Researcher: The target is 4a-hydroxytetrahydrobiopterin dehydratase from Bacteroidota: MYWNKEEEKISKEFTFKNFKEALNFVNQVGELAEAMNHHPDILLHDYKKVTISLTSHDKGHVTDRDHQLASKIDALV

The starting antibody Fv, numbered sequentially along each chain, is: VH: EVQLQQSGAELVKPGASVKLSCKASGYTSSMSLMHWVKQRPGRGLEWIGRIITKFGTTKYNEKFKSKATLTVDKPSSTAYMQLSSLTSEDSAVYYCARLYLSMDLAMMYWGQGTTLTVSS VL: QAVVTQESALTTSPGETVTLTCRSSTGAIRASHLLNWVQEKPDHLFTGLIGGTSNRNPGVPARFSGSLIGNKAALTITGAQTEDEAIYFCALQINAFLVFGGGTKLTVL

A model of the two together, with the target as the first chain:
Amino acid sequence: MYWNKEEEKISKEFTFKNFKEALNFVNQVGELAEAMNHHPDILLHDYKKVTISLTSHDKGHVTDRDHQLASKIDALV
Amino acid sequence: EVQLQQSGAELVKPGASVKLSCKASGYTSSMSLMHWVKQRPGRGLEWIGRIITKFGTTKYNEKFKSKATLTVDKPSSTAYMQLSSLTSEDSAVYYCARLYLSMDLAMMYWGQGTTLTVSS
Amino acid sequence: QAVVTQESALTTSPGETVTLTCRSSTGAIRASHLLNWVQEKPDHLFTGLIGGTSNRNPGVPARFSGSLIGNKAALTITGAQTEDEAIYFCALQINAFLVFGGGTKLTVL
């Protein structure tokens, strides 16, 4: 599954076995976001799905930092 | 300064199990992936799997799924790899390699390797 | 199955500039990718050199640099020294999997 490209952001939906695994992934993304000082939008929905959205708010568009965080998030699954 | 210290050389018999260790010291961020790698002469490097140290979650190379088990002991900052049902094909040098993720960085640090010899 | 390809061997001389390359079967290597360059010296001494595609690890000599050239990642040694004789691996993170290139043996004569 690739990150979906839109004009102002990239996003990807991840599906897990259950709510606990989805929540664990959210916490992992949170730790990574803190380590990078770069924070995505995170939506846990449908009890086992997580949608991650990335953009650089100070620039109003996707930057290399967004792609770097996306690559690091992909390494978690 | 990040350092990885691996357990000493092992000489074991076929059919046995062994547990190799990798202790991290120095600066440790909350987000790191501990990879395990096999090296045999002339065969390059084979990725065995990785464990996300803070969360204990694992991912394995399919080739090693029934051979290797990765765990961590968070209080001691030590990662372990257990290898089961040993054969001569398991004789190799095994490395832990930490992918340290901080800020915009993705840096890899290596242990010194542990030599495993499986001999009857 | 992703394959990472490197030159099998390169020869250079002290003081020369040499460039090692790394190509992925999954497509062009980009600045956002988690690619590392690693040096192996005798007695199984592995040292991380470059993280990401271009960031030197602490303590790595400035003569080592990482870059992108076309679809490939490149490790350049500007002013090679005899102690740089080693095997160099690139390691590319593809999702949760870590894929190693075959390694380039660099000879410095």

Modeller: All structures and binding effects here are predictions, not measurements, and may be mistaken.

Researcher: What does heavy-chain A to N at position 106 do?

Modeller: Predicted affinity rises, and this mutant becomes the reference, the design that further mutations build on. Alanine has no steady target contact, whereas asparagine hydrogen-bonds to target K72, probably because its amide oxygen offers the lysine an acceptor. Heavy-chain T57 also gains a hydrogen bond to target N24.

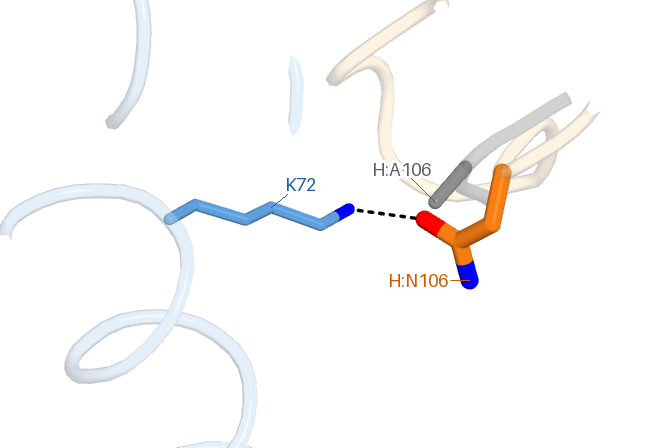
Heavy-chain A to N at position 106 beside target K72, with the old side chain gray, the new one orange and target residues blue. Dashes in these pictures mark polar contacts in a single prediction; the text follows the consensus of the predictions, so the two can differ.

Researcher: And heavy-chain M to V at position 31?

Modeller: The modelled interface deteriorates, so the reference stays. Methionine rests against target Q28, while valine meets target E31 and L32. Heavy-chain T57 loses its hydrogen bonds to target N24 and Q28, suggesting that the short, branched side chain changes how the neighbouring loop sits.

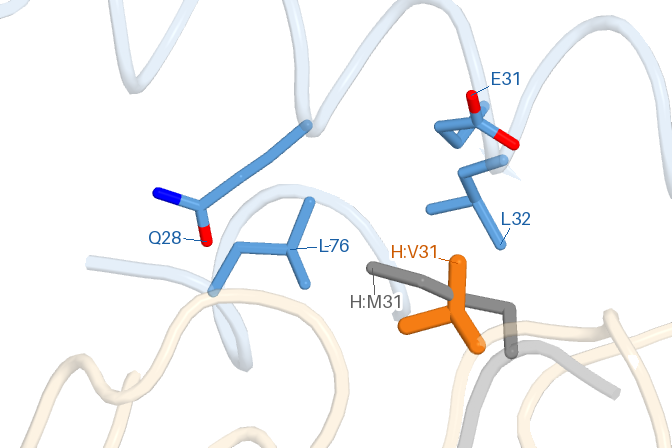
Heavy-chain M to V at position 31, with target Q28, E31, L32 and L76.

Researcher: What about heavy-chain K to D at position 54 and M to P at position 103, with light-chain A to V at position 96?

Modeller: Predicted affinity falls sharply. Aspartate cannot keep the lysine's salt bridge to target E31. Proline lies against target A35 and M36, but it has no backbone NH, and the backbone hydrogen bond with A35 disappears. Either loss could outweigh the valine's closer contact with target V77.

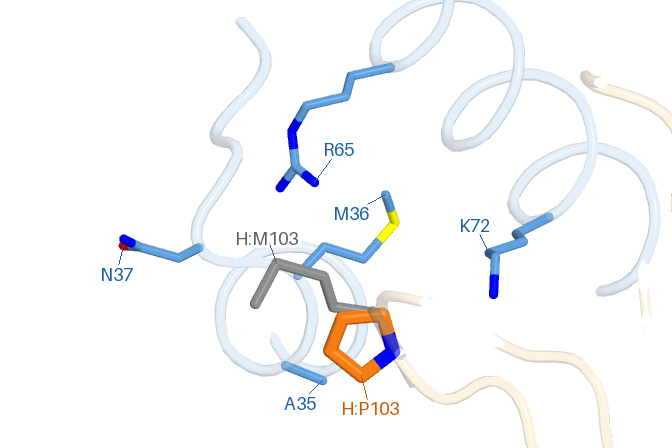
Heavy-chain M to P at position 103, with target A35, M36 and K72.

Researcher: How about heavy-chain F to G at position 55 and T to K at position 57, plus light-chain N to D at position 95?

Modeller: These are predicted to destabilize the complex. Glycine removes the ring covering target N27, Q28 and E31, and lysine gives up the threonine's hydrogen bonds to target N24 and Q28. The aspartate also sits near target D74, where like charges may repel.

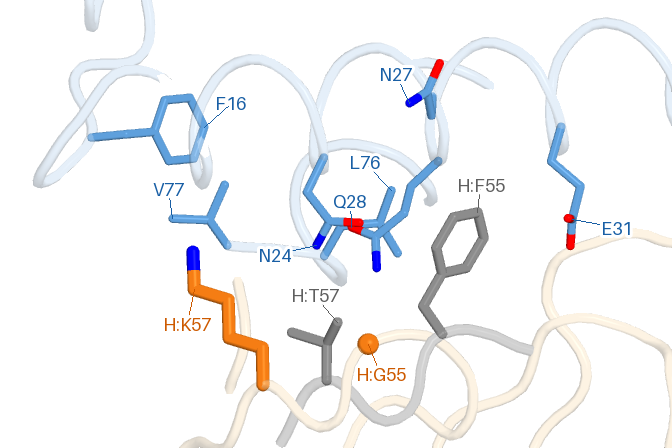
Heavy-chain F to G at position 55 and T to K at position 57, with target N24, N27, Q28 and E31.

Researcher: Take heavy-chain F to L at position 55 and N to H at position 106, with light-chain N to G at position 95.

Modeller: Predicted affinity is much lower. Leucine contacts target N24 and Q28 but misses N27 and E31, histidine loses the hydrogen bond to target K72, and heavy-chain T57 loses its bonds too. Glycine, like the asparagine it replaces, only grazes the target. No mutation's share can be separated.

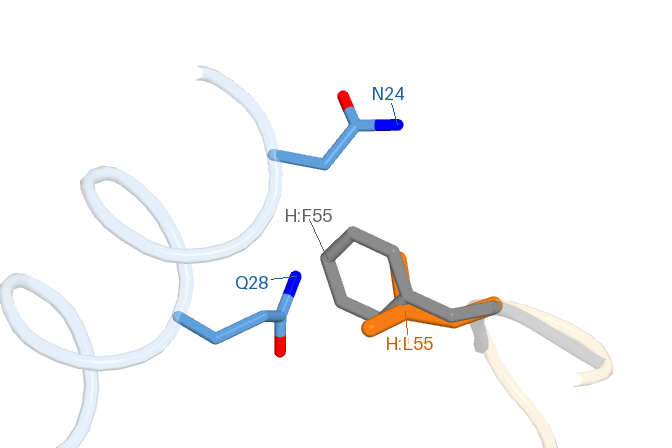
Heavy-chain F to L at position 55 near target N24 and Q28, with the old binder laid onto the new pose.

Researcher: What happens with heavy-chain Y to D at position 100 and light-chain N to G at position 95?

Modeller: The modelled interface improves, and both mutations enter the reference. Heavy-chain position 100 has no steady target contact either way, and light-chain position 95 still just brushes target D74 and A75. Heavy-chain M31 gains contact with target E31, but the contacts do not clearly explain the result.

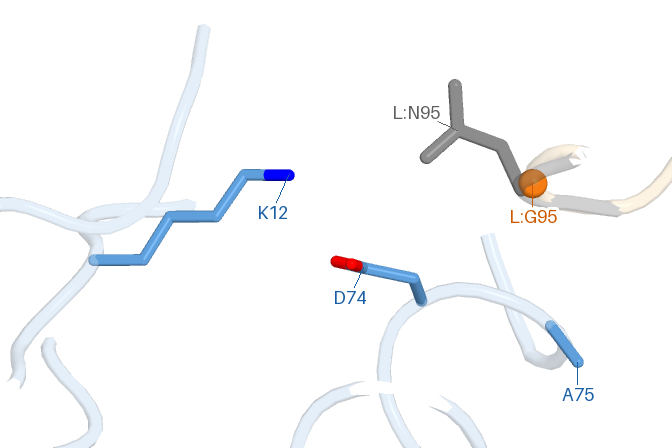
Light-chain N to G at position 95, with target K12, D74 and A75.

Researcher: And heavy-chain F to Q at position 55 and T to N at position 57, with light-chain L to Y at position 34?

Modeller: This mutant is expected to reduce affinity greatly. Glutamine hydrogen-bonds to target Q28, but the ring's broad contact and the threonine's bonds vanish, as does the salt bridge from heavy-chain K54 to target E31. Tyrosine lies against target Q68 and K72 instead of S71 and K72. The heavy-chain losses may matter most, though the tyrosine is not isolated.

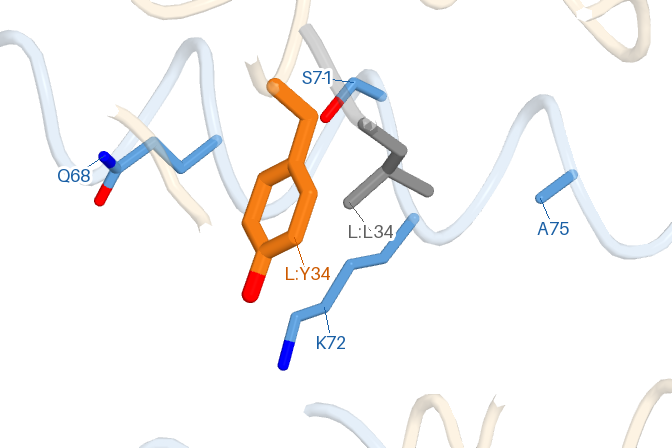
Light-chain L to Y at position 34, with target Q68, S71, K72 and A75.

Researcher: What of heavy-chain M to L at position 31 and N to T at position 106?

Modeller: Predicted affinity is lower than the reference's. Leucine keeps contact with target L32 but trades E31 for L76. Threonine loses the hydrogen bond to target K72, perhaps because it is shorter than asparagine.

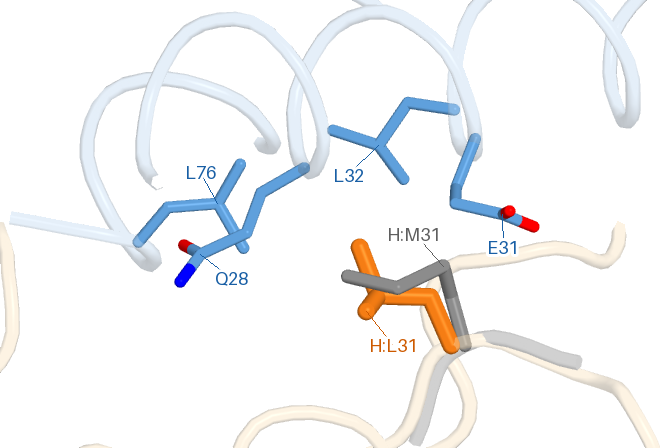
Heavy-chain M to L at position 31, with target Q28, E31, L32 and L76.

Researcher: Consider light-chain S to D at position 32 and Q to R at position 93.

Modeller: The modelled interface deteriorates markedly. Arginine adds a hydrogen bond to the backbone of target D74, but aspartate loses the serine's fit against target H67 and Q68 and its backbone hydrogen bond to S71. Heavy-chain N106 also lets go of target K72, so the disturbance appears to reach both chains.

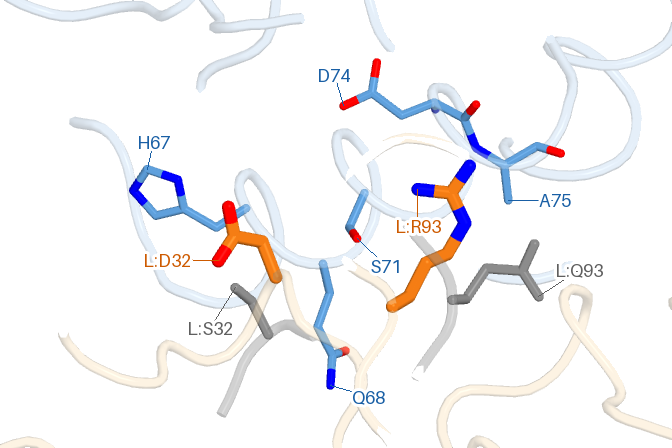
Light-chain S to D at position 32 and Q to R at position 93, with target H67, Q68, S71, D74 and A75.

Researcher: What does light-chain L to T at position 34 do alone?

Modeller: Predicted affinity falls steeply. Leucine nestles against target S71 and K72, which threonine hardly reaches, and light-chain S32 loses its backbone hydrogen bond to target S71. Leucine's longer nonpolar side chain probably both covers this stretch of helix and steadies its own loop.

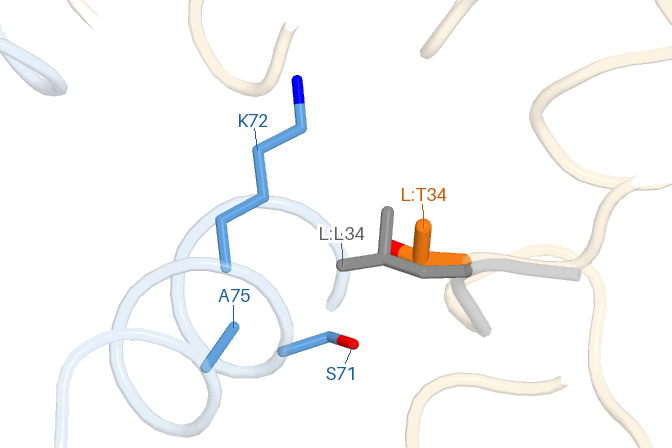
Light-chain L to T at position 34, with target S71, K72 and A75.

Researcher: And heavy-chain K to R at position 54 and F to K at position 55, with light-chain L to V at position 34?

Modeller: Together they are predicted to destabilize the complex severely. Arginine preserves the salt bridge to target E31, but the new lysine retains only target Q28 among the ring's partners. Valine, like threonine, falls short of target S71 and K72, suggesting that nonpolar character without reach is insufficient.

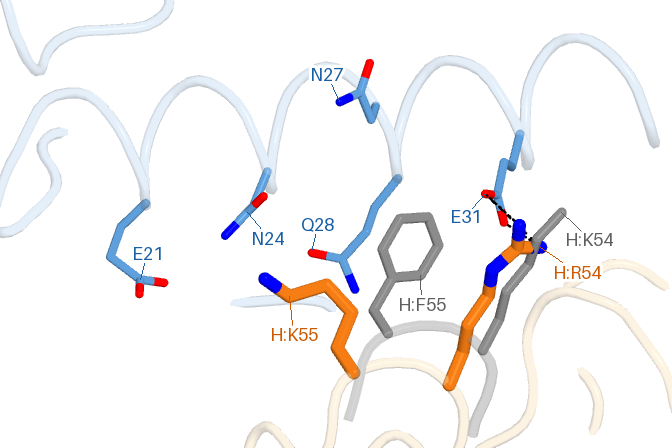
Heavy-chain K to R at position 54 and F to K at position 55, with target N27, Q28 and E31.

Researcher: How does light-chain H to S at position 33 fare?

Modeller: Predicted affinity is about the same, and the reference keeps histidine. It only skims target S71, so serine's lack of steady contact apparently costs little.

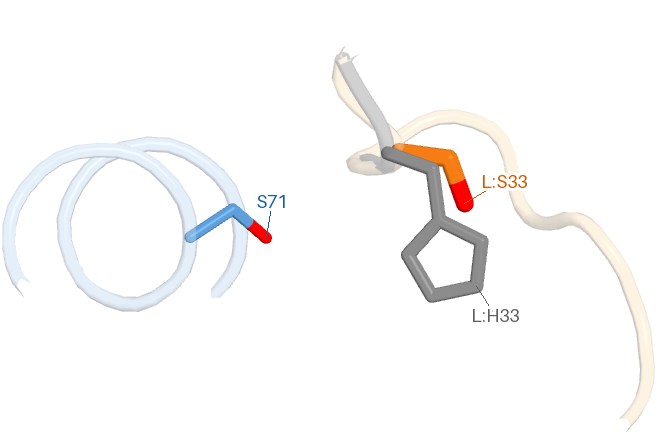
Light-chain H to S at position 33, with target S71.

Researcher: What about heavy-chain S to K at position 30 and T to V at position 57, with light-chain S to Q at position 32?

Modeller: The modelled interface holds roughly level, so none is kept. Lysine makes no steady contact where serine had little, and glutamine preserves the contacts with target H67, Q68 and S71. Valine loses the hydrogen bonds to target N24 and Q28, which suggests they are dispensable or compensated here.

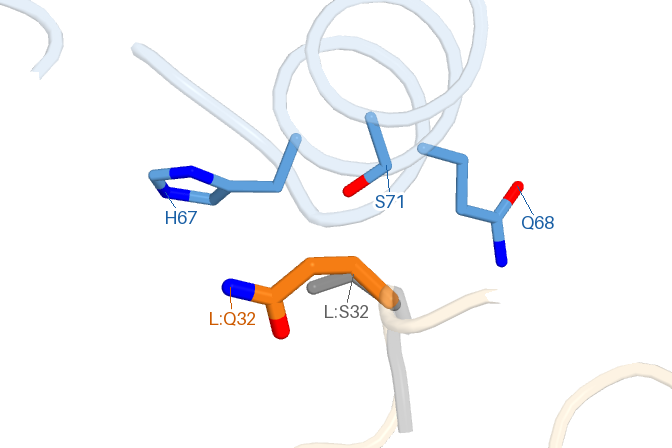
Light-chain S to Q at position 32, with target H67, Q68 and S71.

Researcher: And heavy-chain F to S at position 55 with light-chain G to S at position 95?

Modeller: The pair is expected to reduce affinity. The light-chain position remains marginal to the interface. The heavy-chain serine hydrogen-bonds to target Q28, but that seems a poor exchange for a ring spanning target N27, Q28 and E31.

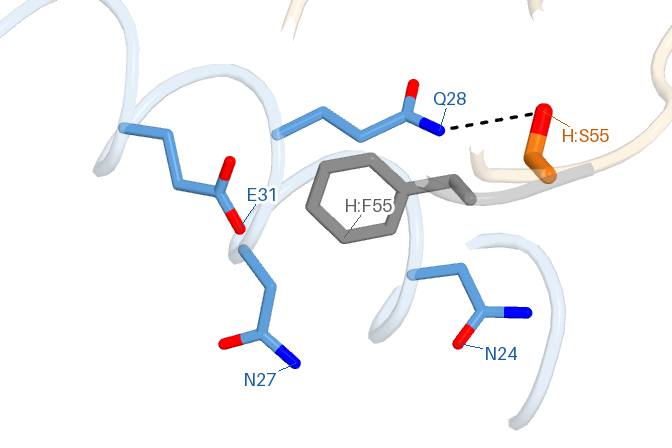
Heavy-chain F to S at position 55, with target N24, N27, Q28 and E31.

Researcher: What follows from heavy-chain L to R at position 105?

Modeller: Predicted affinity is essentially unchanged, and leucine stays. Neither residue steadily contacts the target, which may be why the added charge is tolerated.

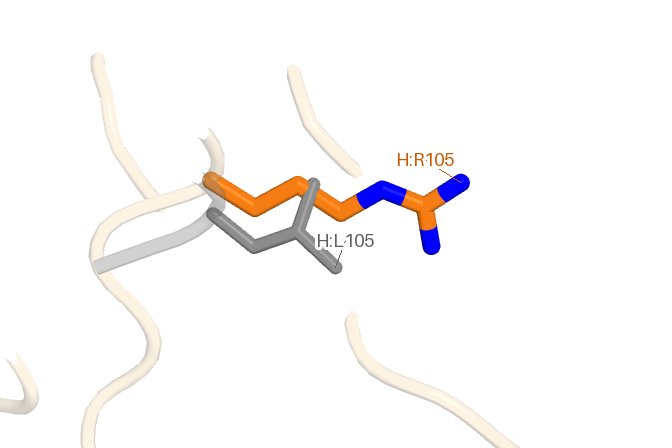
Heavy-chain L to R at position 105, with no target residue close enough to draw.

Researcher: And heavy-chain L to K at position 101?

Modeller: Predicted affinity is far lower. Lysine keeps the contact with target L32 and the backbone hydrogen bond to target K72, but now also presses against K72, plausibly bringing positive charges together. Although nearby loop residues gain contacts, heavy-chain N106 loses its bond to target K72 and heavy-chain I52 leaves target L76.

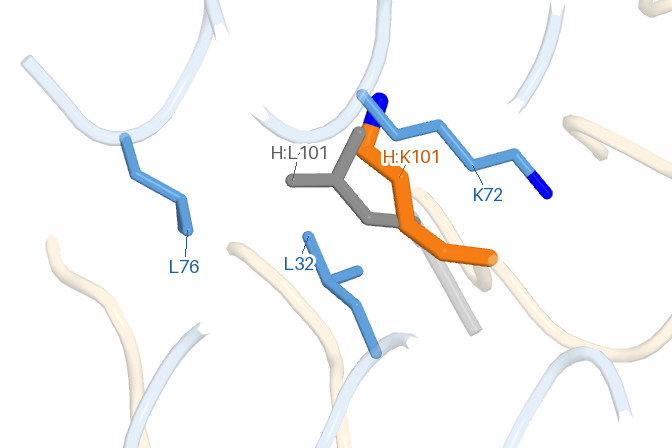
Heavy-chain L to K at position 101, with target L32, K72 and L76.

Researcher: How about heavy-chain R to L at position 50, F to M at position 55 and D to E at position 104?

Modeller: The modelled interface deteriorates greatly. The mutant's placement is too uncertain to describe new contacts. In the reference, heavy-chain R50 hydrogen-bonds to the backbone of target A75 and L76, which leucine's side chain cannot do, while heavy-chain D104 is peripheral. Losing the arginine or the ring is a possible cause.

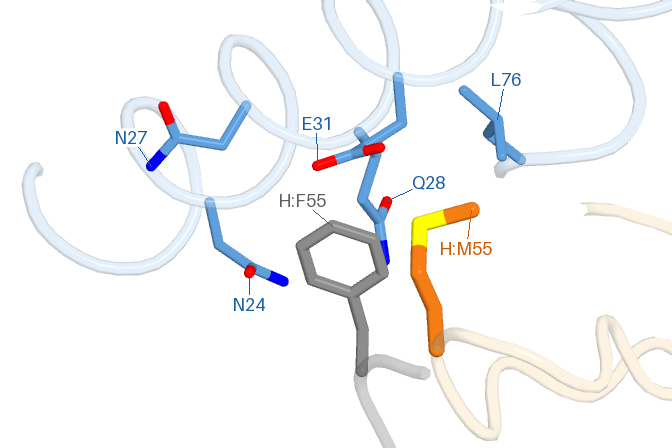
Heavy-chain F to M at position 55, with target N24, N27, Q28 and E31.

Researcher: What about heavy-chain T to D at position 57, S to A at position 102 and M to L at position 108?

Modeller: They are predicted to stabilize the complex, and all enter the reference. Aspartate keeps the hydrogen bonds to target N24 and Q28, whose amides may suit a charged acceptor. Alanine lightly touches target L32, A35, M36 and K72, where serine grazes only A35. Neither residue at position 108 makes steady contact. No single mutation can take the credit.

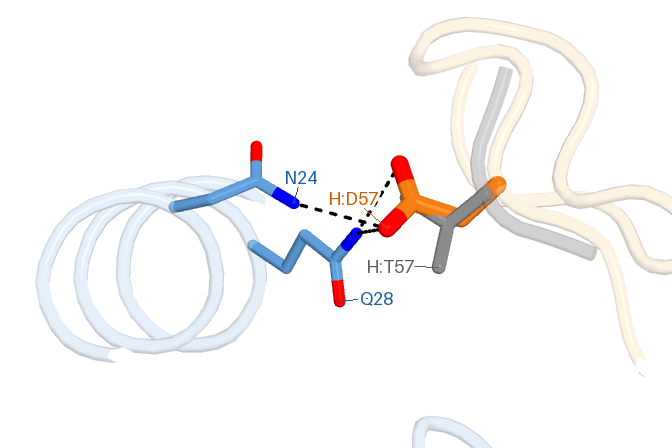
Heavy-chain T to D at position 57, with target N24 and Q28.

Researcher: Which design is best overall?

Modeller: This latest reference, whose predicted affinity is much higher than the starting design's and whose interface is modelled with confidence. It carries heavy-chain D57, D100, A102, N106 and L108, and light-chain G95: VH: EVQLQQSGAELVKPGASVKLSCKASGYTSSMSLMHWVKQRPGRGLEWIGRIITKFGDTKYNEKFKSKATLTVDKPSSTAYMQLSSLTSEDSAVYYCARLDLAMDLNMLYWGQGTTLTVSS VL: QAVVTQESALTTSPGETVTLTCRSSTGAIRASHLLNWVQEKPDHLFTGLIGGTSNRNPGVPARFSGSLIGNKAALTITGAQTEDEAIYFCALQIGAFLVFGGGTKLTVL

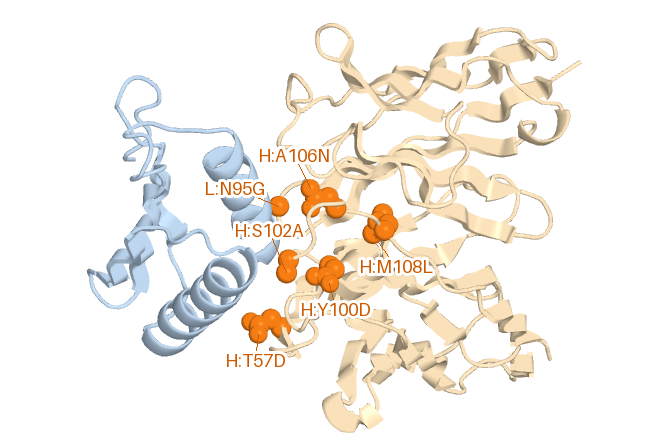
The whole final complex, with the target pale blue, the binder pale orange and side chains that differ from the start as orange spheres.

Researcher: What does this target want from a binder?

Modeller: Around target K72, the predictions favor a hydrogen-bonding asparagine at heavy-chain position 106 and nonpolar leucines at heavy-chain position 101 and light-chain position 34. Single mutations support each of these. Nearby, light-chain position 32 appears to accept neutral, polar serine or glutamine.

Along the target helix from N24 to L32, they favor flexible M31, a positive residue at position 54, aromatic F55 and hydrogen-bonding D57, all heavy-chain. Every mutant replacing F55 has lower predicted affinity, though each carries other mutations too. Heavy-chain R50 and I52 and light-chain Q93 hold target A75 and L76 through hydrogen bonding and close packing.

The predictions argue against lysine at heavy-chain position 101 and short, branched residues at heavy-chain position 31 or light-chain position 34. More tentatively, they disfavor aspartate at heavy-chain position 54 or light-chain positions 32 and 95, and proline at heavy-chain position 103.